# Fitting a nanobody to a surface of rings and polar groups

A surface that mixes aromatic rings with small polar groups poses two problems at once. A binder has to cover the rings, and it has to replace the hydrogen bonds that neighbouring groups lose when water is pushed aside. The site studied here, on a 5'-nucleotidase C-terminal domain-containing protein from *Mitsuokella jalaludinii*, had just this mixture.

Target sequence: MKTKRSLKVMVLAALTATLSAGTAFAGDLTASSASASFNTSQNIDKGAITLQEMSGLYIYENYLYGIRINGAELRKYMEHAASFYGTTPDYNYDMIQGVDYTIDMNQPVGHRIAKLQYQGQDVKDTDTFTMTINDYRMNGGSGYMAAMGYTDGRKPEVVFDSMRKYGDDGQMRALMIQYVKDKGTITPTCDHNWSVIPKK

Starting nanobody (VHH): EVQLVESGGGLVQAGGSLRLSCAASGFDFSGYDMGWYRQAPGKQRVVVASIYTNGNTYYPDSVKGRFTISRDNAKNTVYLQMNSLKPEDTAVYYCAKDNYPDHKDGYHWGQGTQVTVSS

All structures and binding outcomes below were computed, not measured. Numbering is sequential along each chain and follows no antibody scheme.

In the starting model, the nanobody's CDR1 loop met target Y91, N92 and S142, CDR2 lay against target S83 and F84, and CDR3 reached target Y91 and Y136. A script made each variant from the current lead, the best design so far, and the two were then compared.

## The contacts around target N92

The first variant was T53S, in CDR2, where the threonine rested against target P89 and hydrogen-bonded to target N92. The result was a large predicted loss, and the nanobody could no longer be placed reliably. Serine keeps the hydroxyl but lacks the methyl group, which suggested that the methyl supplied packing or held the hydroxyl in position.

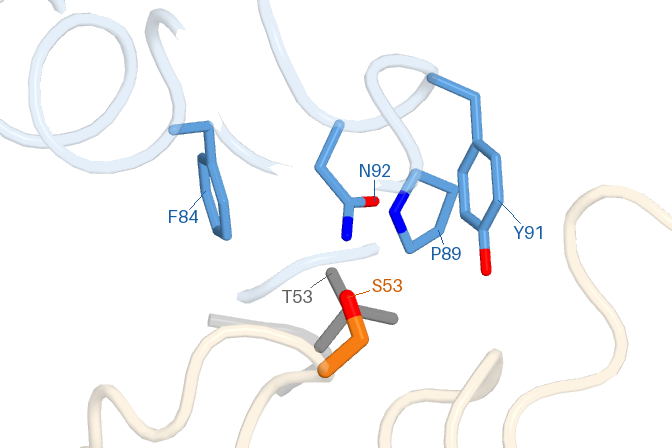
T53S, with the old side chain in gray, the new one in orange, and target F84, P89, Y91 and N92 in blue. Throughout, dashed lines are the polar contacts of just the one model drawn; only those that persist from model to model count as bonds in the text.

D33G+Y52W changed two loops. Binder D33, in CDR1, hydrogen-bonded to target N92 and S142, while binder Y52, in CDR2, lay against target F84, S142 and G143. The pair brought a steep predicted loss and left no dependable model of the complex. Removing the carboxylate or crowding in a larger ring could each have been responsible.

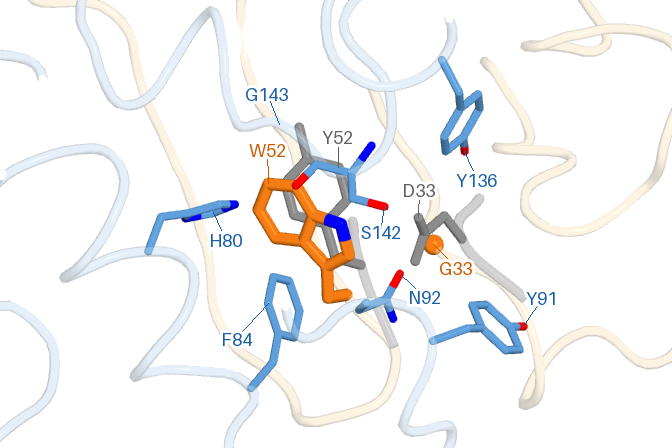
D33G+Y52W among target residues including F84, N92, S142 and G143.

## The binder's tyrosines and their polar neighbours

Y58H+Y100V replaced two tyrosines. In CDR2, Y58 contacted target A146 and T151. In CDR3, Y100 leaned on target Y91 and Y136 and hydrogen-bonded to target S35 and S37. A predicted loss followed, with the new contacts uncertain. Both replacements were smaller, so reduced coverage of the target was a plausible cause, although their shares could not be separated.

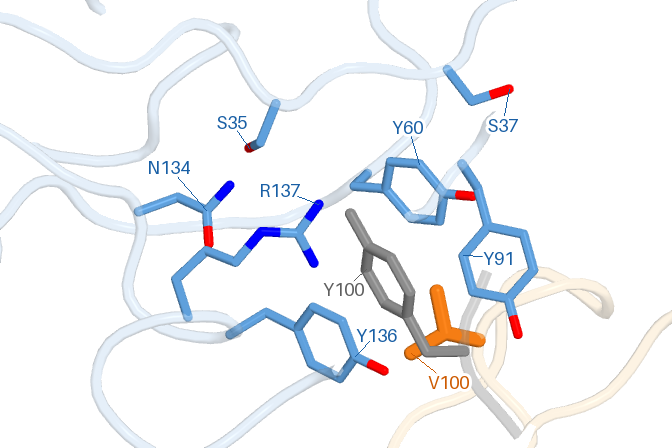
Y100V with target residues including S35, S37, Y91 and Y136.

Y32F+D33S altered adjacent CDR1 residues: Y32, which only grazed target Y91, and D33, the partner of target N92 and S142. The predicted loss was large, and no trustworthy binding geometry emerged. A short, neutral serine may have been unable to bridge both partners, though the missing tyrosine hydroxyl could also have mattered.

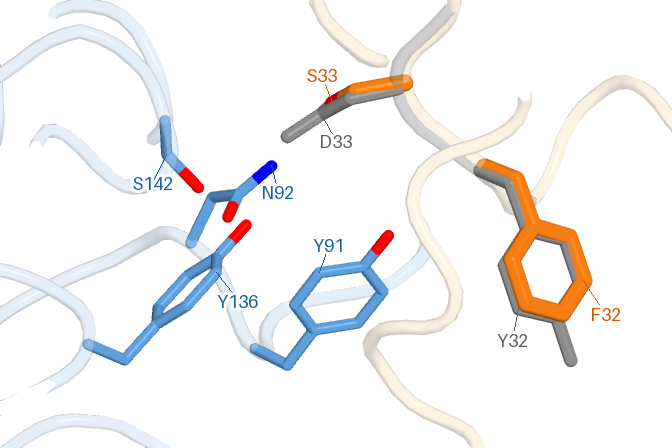
Y32F+D33S laid onto the current lead's pose, with target Y91, N92, Y136 and S142.

D33E+N99D lengthened that same aspartate by one carbon and put an acid at CDR3 position 99, which had no consistent target contact. This produced a large predicted loss and an unresolved interface. Keeping the charge at position 33 was not enough in this pairing. Perhaps the carboxylate needed an exact reach, or perhaps the added charge disturbed CDR3.

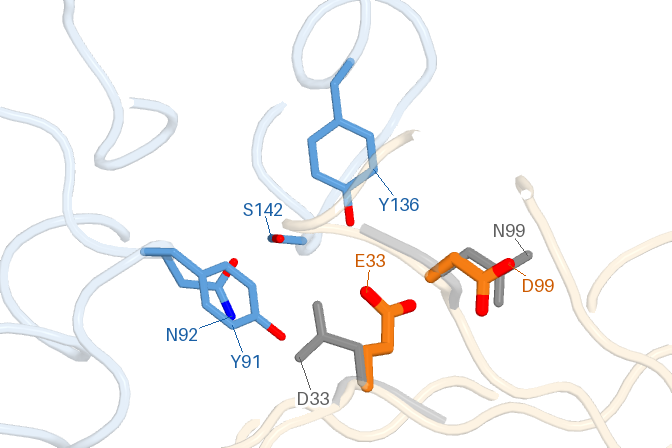
D33E+N99D superimposed on the current lead's pose, with target Y91, N92, Y136 and S142.

D98V+Y100S fell entirely within CDR3. Binder D98 both touched and hydrogen-bonded to target Y136, one of the rings that binder Y100 covered. The variant suffered a heavy predicted loss, and its contacts could not be assigned. Valine has no side-chain hydrogen bonding and serine has no ring, so the loop probably had much less to offer around target Y136.

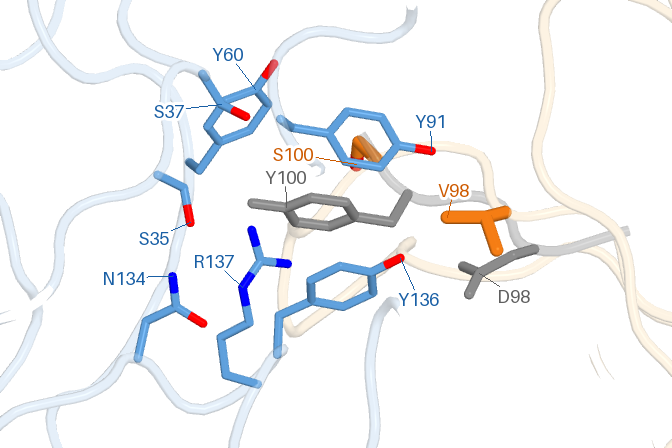
D98V+Y100S with target residues including S35, S37, Y91 and Y136.

In N54F+D98N, the binder acid facing target Y136 became an amide, and CDR2's N54 became aromatic. That asparagine had hydrogen-bonded to both the backbone and side chain of target S83 while touching target F84. The outcome was a large predicted loss, without a reliable placement. Phenylalanine could make neither bond and may have been too bulky, but the lost charge at position 98 was another possible cause.

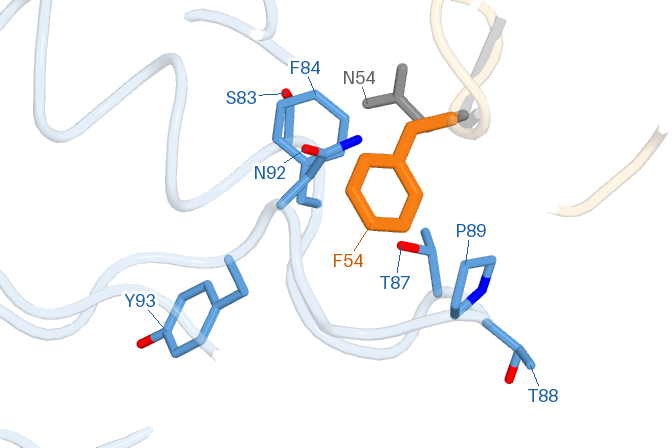
N54F laid onto the current lead's pose, near target S83, F84, T87 and P89.

## CDR1 and the margins of the interface

Y32S, on its own, removed the CDR1 ring that brushed target Y91. It caused a large predicted loss and left the binding mode unclear. So slight a contact did not explain the result. The ring may instead have supported the shape of the nanobody's own loops.

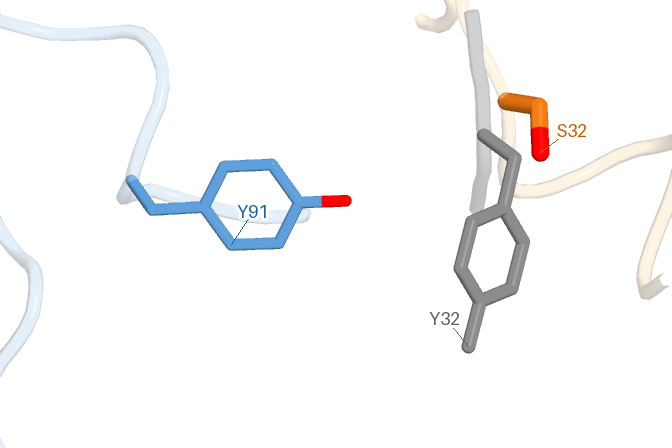
Y32S beside target Y91.

D33Y+N56L exchanged two polar binder residues for more hydrophobic ones. D33 had linked target N92 and S142, and N56, in CDR2, had hydrogen-bonded to target S83. The predicted loss was severe, with no convincing complex to inspect. Glycine, serine, glutamate and tyrosine at position 33 had now all appeared in large losses. That pointed to a need for aspartate, although each had come with a second mutation.

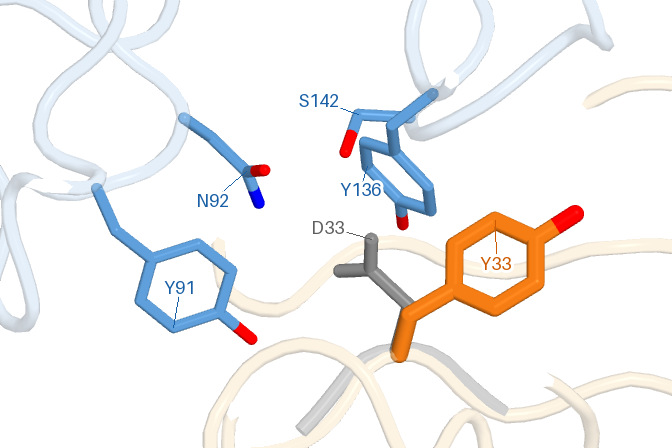
D33Y superimposed on the current lead's pose, with target Y91, N92, Y136 and S142.

## The loops near target Y60 and P89

D102G removed a CDR3 side chain that made no persistent contact with the target. A large predicted loss resulted, and the nanobody's position became uncertain. The contacts offered no explanation, though the aspartate might have helped to organize the loop.

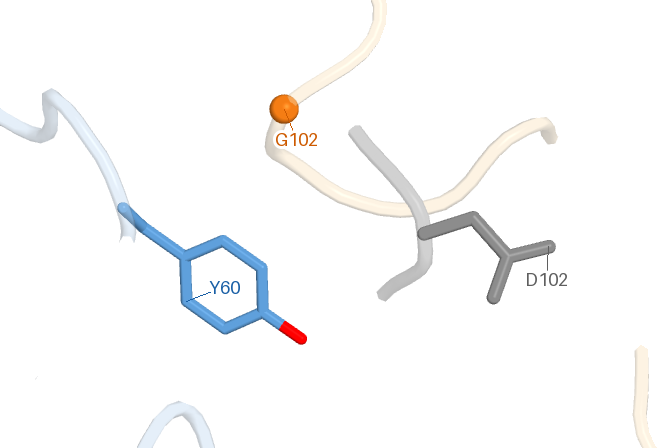
D102G laid onto the current lead's pose, with target Y60.

D102Y put a large ring in place of the same non-contacting aspartate. This too gave a large predicted loss and no well-defined interface. Since both a tiny and a bulky replacement fared badly, something specific to aspartate, such as its charge or its hydrogen bonding within the loop, seemed more relevant than size.

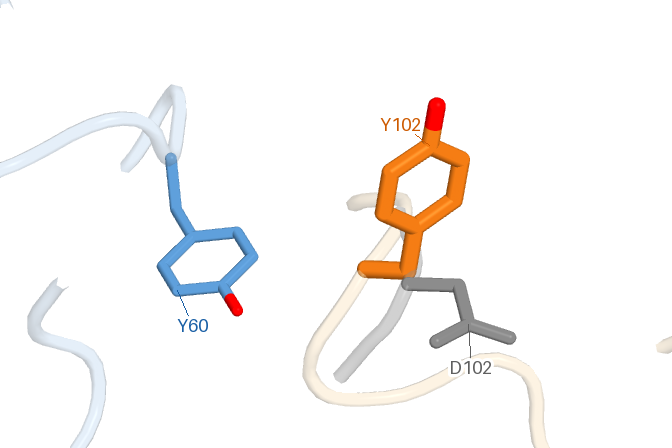
D102Y shown with target Y60.

G31D+H103G added a side chain in CDR1 and removed one in CDR3. Binder G31 had made a backbone hydrogen bond to target Y91, whereas binder H103 had no regular partner on the target. The pair gave a predicted gain and became the current lead, so both mutations were carried forward.

Binder D31 kept the backbone bond and now rested against target P89, while binder G103 lightly touched target I59 and Y60. The extra packing may have helped, or glycine's flexibility may have let CDR3 settle more comfortably. Neither mutation was tested alone.

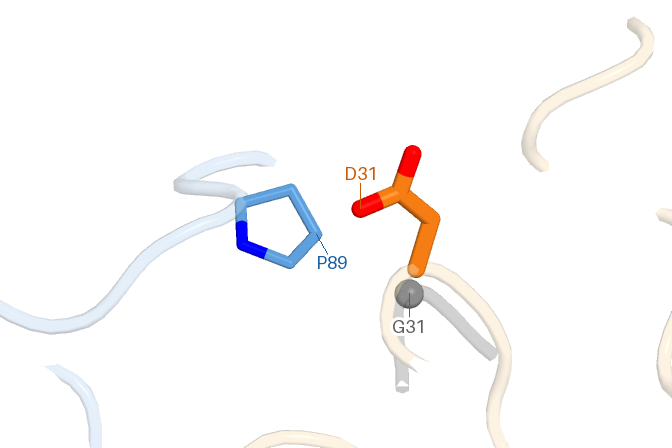
G31D beside target P89.

## The aromatic contacts of CDR2 and CDR3

Y52L+Y58N took two rings out of CDR2. In the current lead, Y52 lay against target F84, S142 and G143 and also hydrogen-bonded to the backbone of that glycine, while binder Y58 covered target A146 and T151. The variant showed a large predicted loss and could not be positioned with confidence. Leucine lacks tyrosine's flat face and hydroxyl, and asparagine offers little nonpolar surface, so either could have loosened the fit.

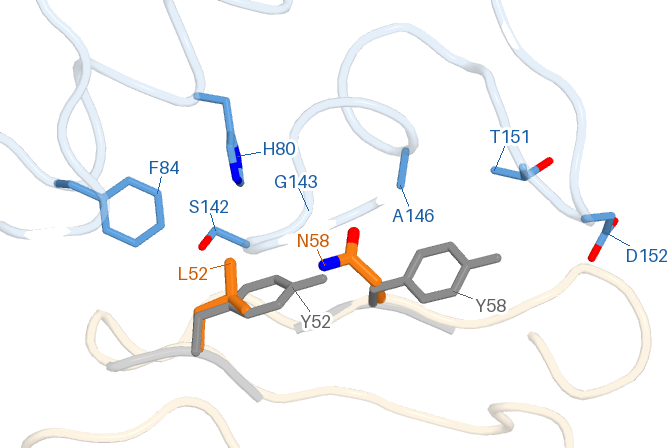
Y52L+Y58N with target residues including F84, S142, G143, A146 and T151.

Y100T changed a single CDR3 residue, which in this lead nestled against target Y60, Y91 and Y136 and hydrogen-bonded to target N62. The predicted loss was large, and no clear arrangement replaced the old one. Threonine was probably too short to reach across three rings to a polar partner. This isolated the importance of Y100 and agreed with the earlier pairs containing valine or serine there.

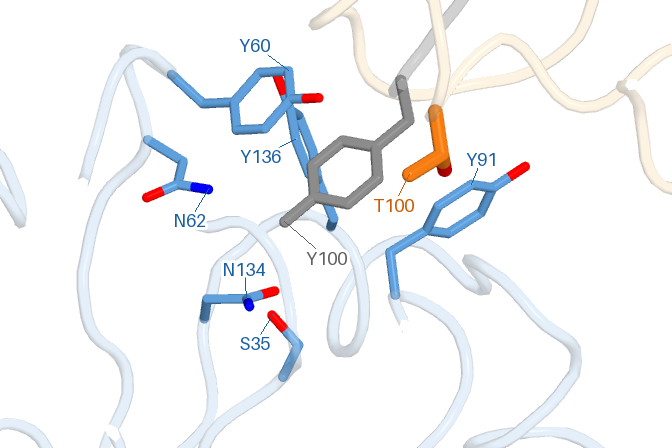
Y100T among target residues including Y60, N62, Y91 and Y136.

## The helix carrying target H80 and S83

N56I placed a branched hydrophobic side chain in CDR2, where asparagine had hydrogen-bonded to target S83. It yielded a predicted gain and was kept in the current lead. Binder I56 gave up that bond and settled against target H80, while elsewhere binder Y100 picked up a hydrogen bond to target S37.

Covering the histidine ring was plausibly worth more than a polar contact that water could replace. The earlier loss with D33Y+N56L may therefore have come mainly from position 33, although leucine and isoleucine differ in shape and were tried in different leads.

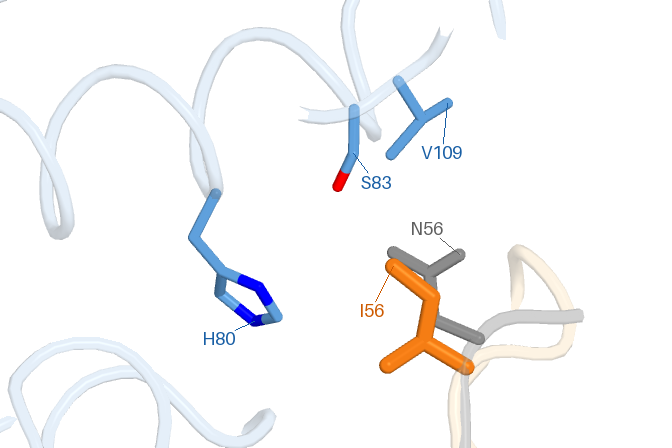
N56I with target H80, S83 and V109.

## What this surface asks of a binder

The best design overall was G31D+N56I+H103G. It represented a large predicted gain over the start, and its interface was modelled with moderate confidence.

Final sequence: EVQLVESGGGLVQAGGSLRLSCAASGFDFSDYDMGWYRQAPGKQRVVVASIYTNGITYYPDSVKGRFTISRDNAKNTVYLQMNSLKPEDTAVYYCAKDNYPDGKDGYHWGQGTQVTVSS

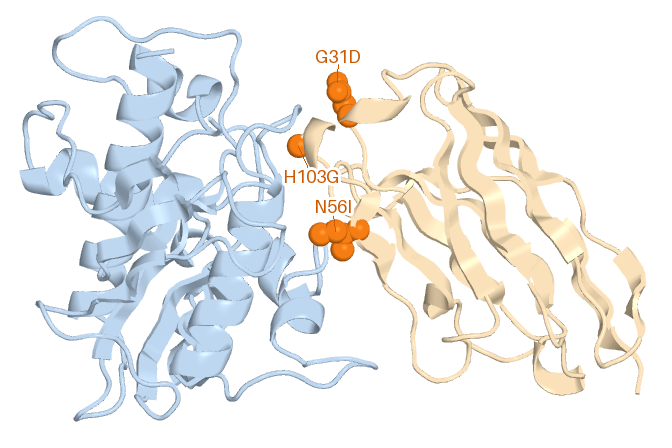
The whole final complex, with the target in pale blue, the binder in pale orange and the side chains that differ from the start as orange spheres.

The predictions favored tyrosines for covering this surface. The clearest case was binder Y100, which met target Y60, Y91 and Y136 and hydrogen-bonded to target S37 and N62. Binder Y52 against target F84, and binder Y58 against target A146 and T151, appeared to play similar roles, though they were only changed in pairs.

Among those rings, the predictions favored short polar side chains: binder T53 and D33 at target N92, binder N54 at target S83, and binder D98 at target Y136. Of these, only T53 was tested alone. They also favored isoleucine at binder position 56, against target H80, and the combination of binder D31 and G103.

The changes to avoid, by the same predictions, were shrinking the contact tyrosines, altering the size or charge of those polar anchors, and replacing binder Y32 or D102, which mattered despite having little or no contact with the target.